Engineer: The binder covers a stretch of strands and the neighboring helices and loops on an RNase H type-1 domain-containing protein from Lactobacillaceae.

The target sequence is MYYKLYSDAAKSPSSDIIGIGVLLVDNHNQIQARFNGKATDNHEAEFKACIESLNFFKSKLSKRDYNKVTLTFFSDSKILVDSLNKRYAKHYQNYVNQILELESEYNLVFNNWIPDNKNHGAHNLANQALHDLN

The starting design, an 85-residue minibinder, is SKALLKQINKDLLEFQEKNEGPIFAEAKEEAKKQLKEEGIEVEGEDDDDFEDRSNKVADEKYSKADDGYLERLDKFVERKLALLQ

Here is the predicted structure of the unmutated complex.
């Protein structure tokens, strides 16, 4: 079973409130989700969006299927993707450790950076989630 | 099995490094040059604000330079996953 998962975050400039956008894609379906959270900076927001997207993805699976899953995760945060692929982050190691643990449940997971203009779906959902609180 | 999965993961990381890495590194050097011309310079060895700003400028430059990488990556991933069947 092969899935593509996209995340993005949008942070309010005046508070710690963030919007989180998630797009889950397979050969047959595209599932959109959005959430709210809190983060002190844009980088923390991207790590939290990744965590929320993986929790959402897990909620869509039966546990008996975890070892049959191949997942490609996409983010437009270069710091996030590089940190996951290096398994190290100077300031965000606690989030890296949490994400790698979540990913370890599956058969194979790839973390891929994409340019901002290739992440429209997750970006729009993140902004919508932020605006929904107003 | 485990050995095949480990090899596939290694192949994908190498594909990313060989295909994305050099293009982004070039974009990053141009971004640093642009910021310097704008009067924005590193304020220390661990200047996270400068790192963030340069990554954003590099993202824009990379997007204009590599219009085919993501399509090649997607095909490469699918080809590797066929080996698990």
């Amino acid at each position: 079973m092969y899935y593509k998962l996209y995340s993005d975050a949008a942070k309010s400039p005046s508070s710690d409130i963030i919007g989180i956008g998630v797009l889950l894609v397979d050969n047959h379906n595209q599932i959109q989700a959005r959430f709210n959270g809190k983060a002190t900076d844009n980088h923390e927001a991207e790590f939290k969006a990744c965590i929320e997207s993986l929790n959402f993805f897990k909620s869509k699976l039966s546990k008996r299927d975890y070892n049959k899953v191949t997942l490609t995760f996409f983010s437009d945060s270069k710091i996030l993707v590089d940190s996951l692929n290096k398994r190290y982050a100077k300031h965000y190691q606690n989030y890296v450790n949490q994400i790698l643990e979540l990913e370890s449940e599956y058969n194979l997971v790839f973390n891929n950076w994409i340019p901002d203009n290739k992440n429209h779906g997750a970006h729009n959902l993140a902004n919508q989630a932020l605006h929904d609180l107003n | 099995s485990k050995a095949l999965l480990k090899q596939i993961n290694k192949d994908l990381l190498e594909f990313q490094e060989k295909n994305e890495g050099p293009i982004f590194a070039e974009a990053k050097e141009e971004a640093k040059k642009q910021l310097k011309e704008e009067g924005i310079e590193v304020e220390g060895e661990d200047d996270d604000d400068f790192e963030d700003r340069s990554n954003k400028v590099a993202d824009e430059k990379y997007s204009k330079a590599d219009d085919g990488y993501l399509e090649r990556l997607d095909k490469f991933v699918e080809r590797k996953l066929a080996l698990l069947q």

Analyst: That surface includes the target's aromatic Y2, F110 and W113, alongside polar N112 and charged K78. All structures and binding effects here are computed estimates that would need confirming by experiment.

Engineer: Each trial is compared with the best so far, the working design. Does L5G+L70I compromise recognition of the target?

Analyst: Yes, predicted recognition suffers. Binder L5 rests against target L108, and binder L70 against target I114 and K118. Glycine may weaken the first helix, but the variant has no reliable placement, and neither edit is isolated.

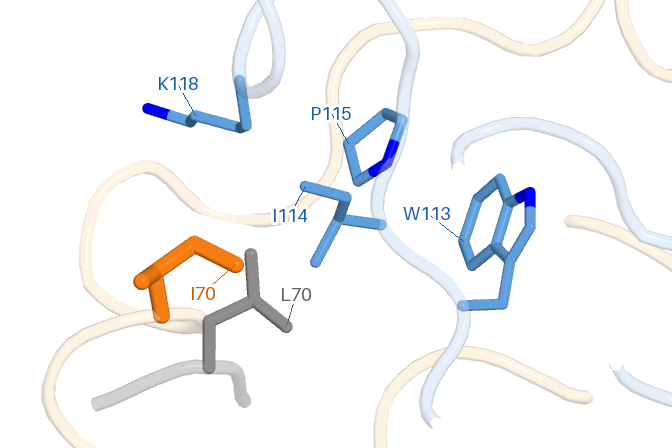
L70I near target I114 and K118, with the old side chain gray, the new one orange and target residues blue. Here and below, any dashes link polar atoms that lie close in one sampled model; the text counts only contacts that most of the models share.

Engineer: Any binding penalty from D48A+D52N?

Analyst: Yes, a predicted penalty. In the binder's second helix, D48 has no lasting target contact and D52 only grazes target H43. Both edits remove negative charge, but with the new placement uncertain, contacts don't explain the decline.

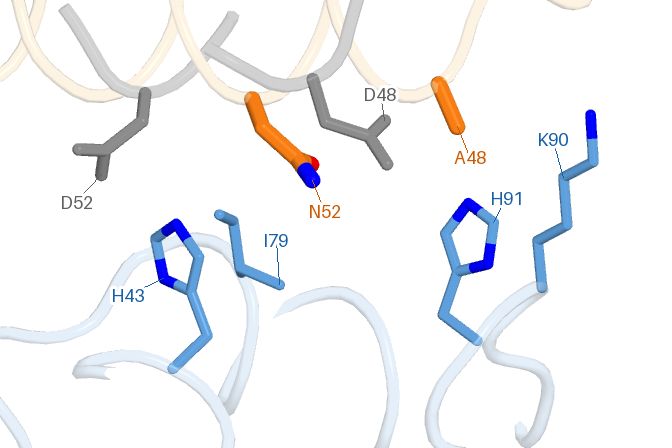
D48A+D52N near target H43, I79 and K90.

Engineer: Give me a call on L12V+D59S: keep, cut, or indifferent?

Analyst: Keep; predicted binding improves, making this the working design. Binder V12 still meets target F110, and binder S59 target W113, though some packing elsewhere disappears. A small, uncharged residue may suit the tryptophan's surroundings better, but either edit could be responsible.

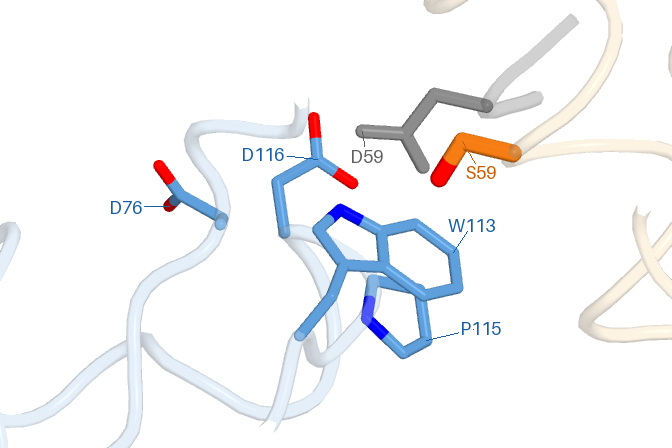
D59S near target W113, P115 and D116.

Engineer: Would Q16H+D52N be considered an affinity-maturing change?

Analyst: No, it sharply erodes predicted affinity. Binder Q16 hydrogen-bonds to target N112 and the backbone of N111, while binder D52 bonds to target H43 in the working design. Histidine may not reproduce glutamine's geometry, though the edits are paired and the variant cannot be placed confidently.

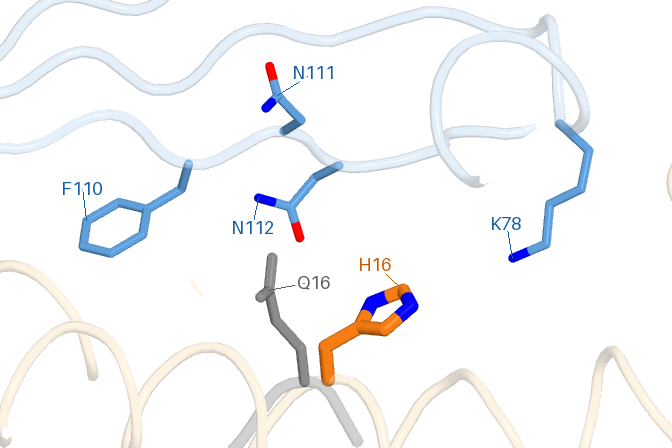
Q16H near target N111 and N112.

Engineer: Does I8F compromise recognition?

Analyst: Yes, severely, in the prediction. In the first helix, binder I8 touches target L108, and phenylalanine reaches target F110 too. The extra contact doesn't explain the loss; perhaps the ring is too bulky there.

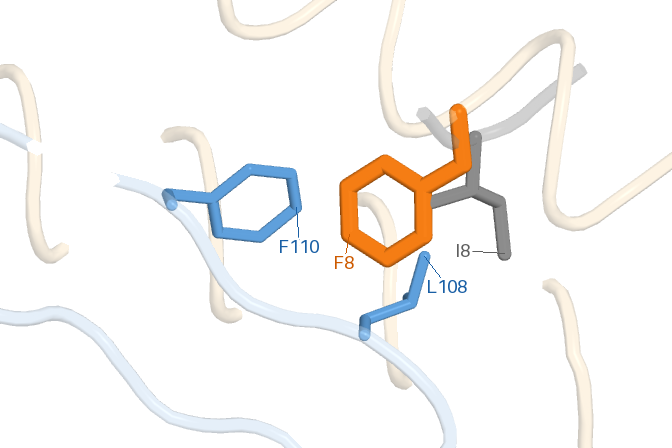
I8F near target L108 and F110.

Engineer: Any penalty from S59Y?

Analyst: Yes, modelled binding weakens. Tyrosine trades serine's contact with target W113 for P115. Binder Y62 also leaves that tryptophan, and binder E20 loses its salt bridge to target K78, suggesting the large ring shifts the interface.

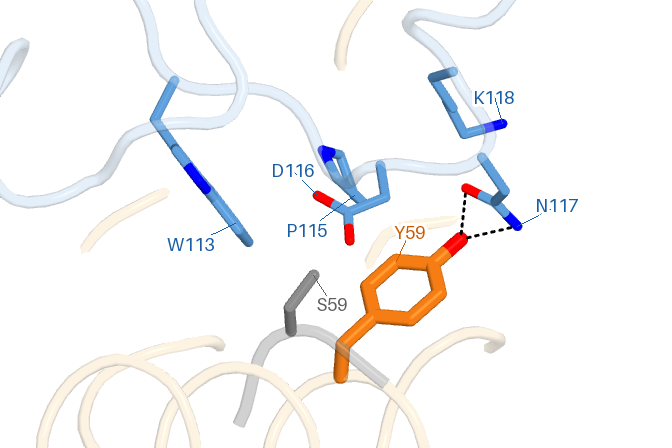
S59Y near target W113 and P115.

Engineer: Keep, cut, or indifferent on V77A?

Analyst: Cut; predicted binding is far worse. Binder V77, in the third helix, sits against target Y2, whereas alanine merely brushes target F110. It is probably too short to support the tyrosine ring.

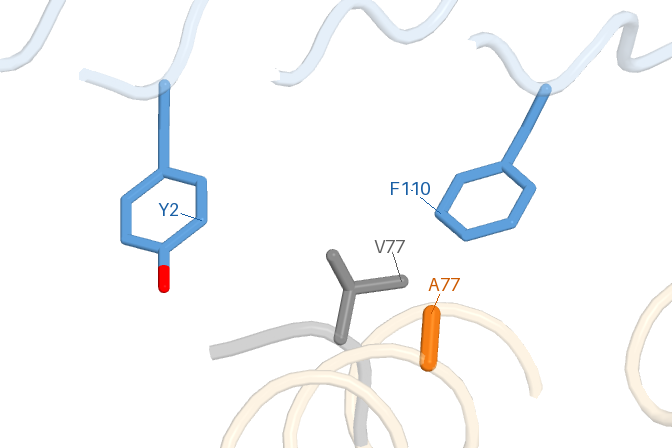
V77A near target Y2 and F110.

Engineer: Would Y69Q mature affinity?

Analyst: No, computed affinity falls. Binder Y69 hydrogen-bonds to target N112; glutamine bonds to the target's W113 backbone instead. Other contacts form, but binder D46 and D52 lose their links to target K90 and H43. The exchange apparently costs more than it returns.

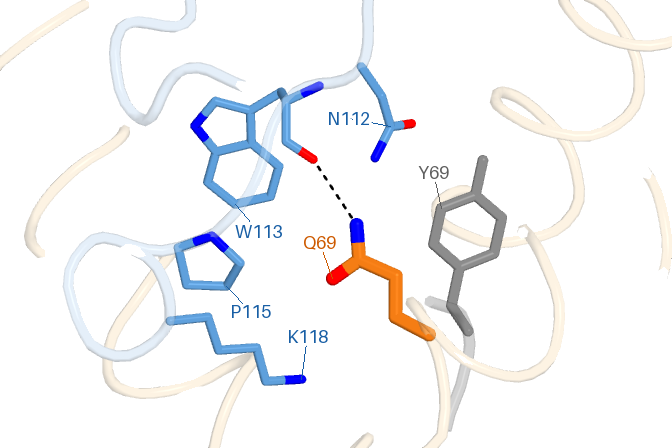
Y69Q near target N112 and W113.

Engineer: Does Q16L+D52F compromise recognition?

Analyst: Yes, predicted recognition drops steeply. Both positions exchange hydrogen bonds for packing: binder L16 against target N112, and binder F52 against target N42 and H43. Nonpolar side chains may leave these polar groups unsatisfied, though each edit's share is unknown.

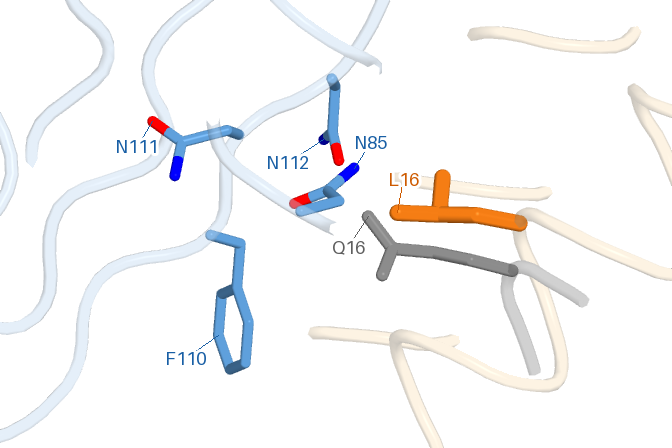
Q16L near target N111 and N112.

Engineer: Any binding penalty from E20Q?

Analyst: None; it's a large predicted bonus, and it joins the working design. Binder E20's salt bridge to target K78 gives way to Q20 lying against target W113 and hydrogen-bonding to its backbone. Unlike glutamate, glutamine can donate a hydrogen bond, which may explain the gain. Binder S59 also picks up a bond to the backbone of target D116.

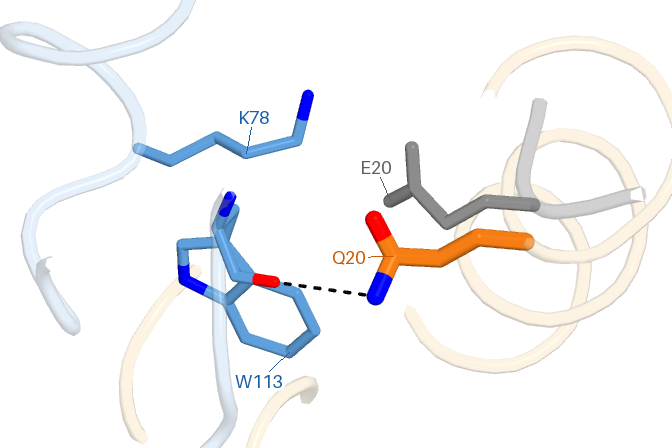
E20Q near target K78 and W113.

Engineer: What's your call on S59M?

Analyst: Cut; expected binding worsens. Methionine touches target W113, P115 and D116 but forfeits serine's bond to the D116 backbone. As with tyrosine, a larger side chain seems a poorer fit.

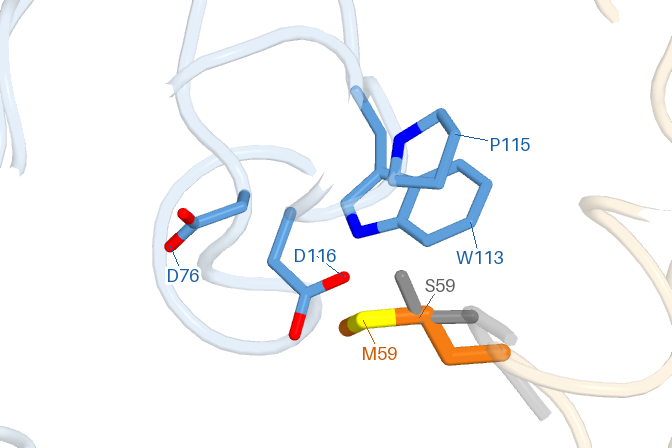
S59M near target W113, P115 and D116.

Engineer: Would F24T count as affinity-maturing?

Analyst: No, predicted affinity erodes greatly. Binder F24 spans target K78 and W113. Threonine reaches only the tryptophan, and binder Q20 stops packing there. The broad ring probably fills space that threonine cannot.

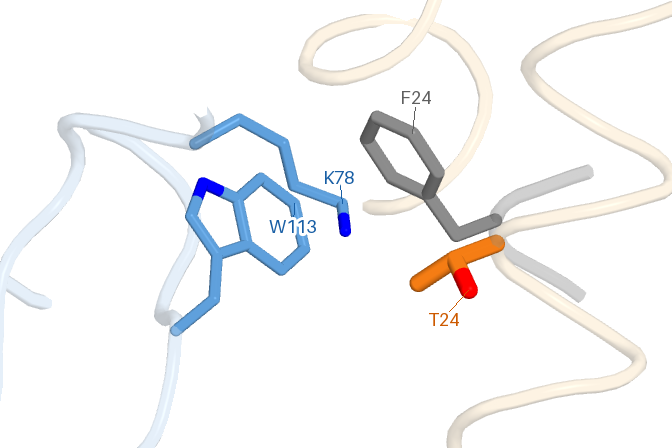
F24T near target K78 and W113.

Engineer: Does E78V compromise recognition?

Analyst: No, modelled recognition is about the same. Binder E78 skims target Y2, and valine makes fuller contact without evident benefit. The working design keeps glutamate.

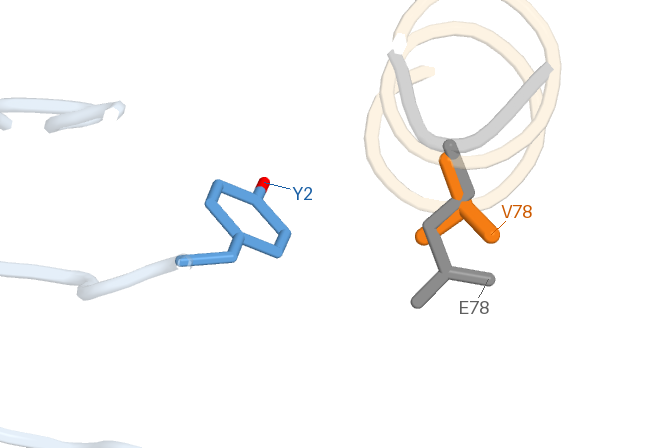
E78V near target Y2.

Engineer: Any penalty from L70V+L73Y?

Analyst: None; it's a predicted bonus, and both edits carry forward. Binder position 73 moves from target N112 to T72 and F74, hydrogen-bonding to the threonine. Binder V70 only grazes target F74 and I114, where leucine packed. Binder Q16 loses its bond to target N112, while binder Y69 regains one. The new tyrosine's ring and hydroxyl plausibly suit this mixed surface, but neither edit is tested alone.

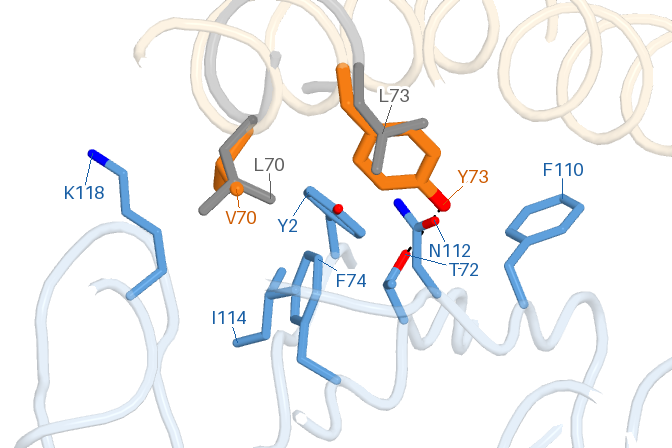
L70V+L73Y near target T72, F74, N112 and I114.

Engineer: Keep, cut, or indifferent on Y62M+D67V?

Analyst: Cut; computed binding is much worse. Binder Y62 covers target W113 and P115, while methionine retains only W113. In the binder's loop, V67 preserves the backbone hydrogen bond to target K118 but loses aspartate's salt bridge to it. Either loss could matter.

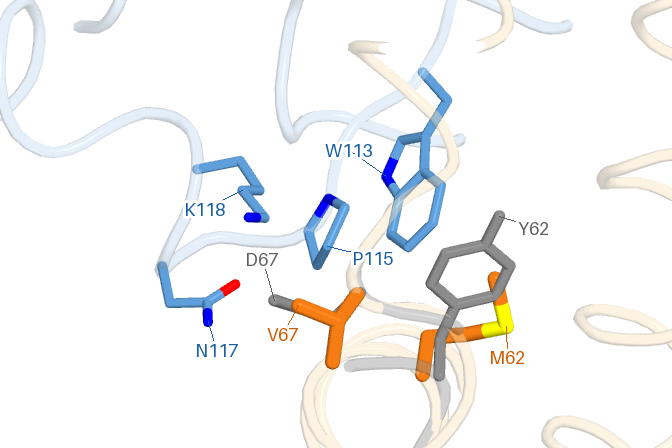
Y62M+D67V near target W113, P115 and K118.

Engineer: Would D74F mature affinity?

Analyst: No, predicted affinity stays about flat, so D74 remains. This binder aspartate hydrogen-bonds to target Y2 and forms a salt bridge with target K4. Phenylalanine lies against both and the target's own F74, perhaps offsetting the lost polar bonds.

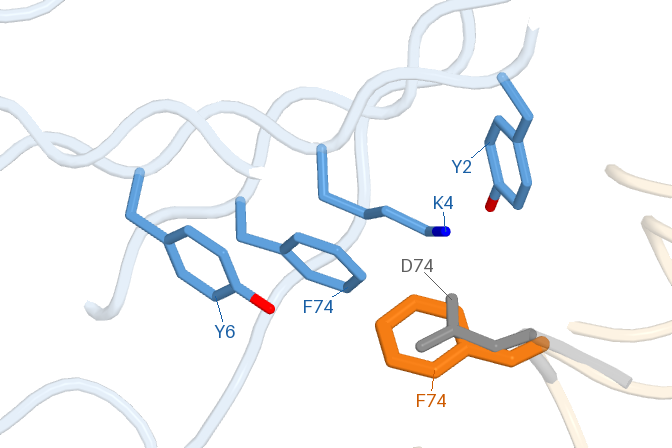
D74F near target Y2, K4 and F74.

Engineer: Which variant ranks best overall?

Analyst: The one carrying L12V+E20Q+D59S+L70V+L73Y. Its predicted binding is far better than the start's, and its interface is confidently modelled.

Its sequence is SKALLKQINKDVLEFQEKNQGPIFAEAKEEAKKQLKEEGIEVEGEDDDDFEDRSNKVASEKYSKADDGYVERYDKFVERKLALLQ

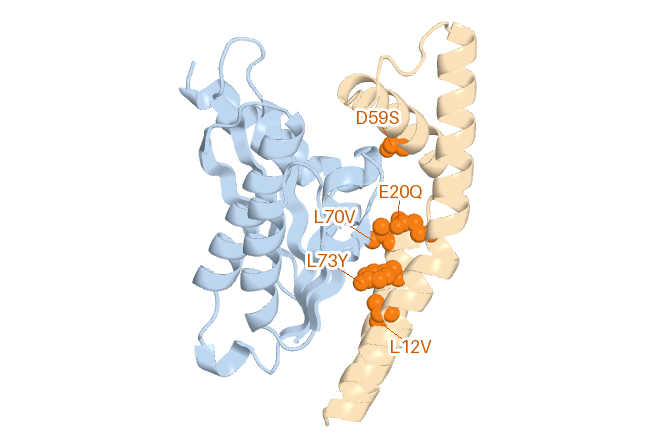
The whole final complex, with the target pale blue, the binder pale orange and side chains that differ from the start as orange spheres.

Engineer: What does this target want from a binder?

Analyst: Around target W113, the predictions favor a neutral amide at binder position 20, a broad ring at 24 and a small serine at 59, with Q20 and S59 bonding to the target's backbone. They also favor binder V77 against target Y2 and binder Y69 beside target N112. Paired edits lend less direct support to the binder's hydrogen-bonding Q16, aromatic Y62 and Y73, and acidic D52 and D67.

On the binder, they argue against adding bulk at 8 or 59, shrinking 24 or 77, and placing glutamate at 20. Extra hydrophobic contact at 74 or 78 brings no predicted gain.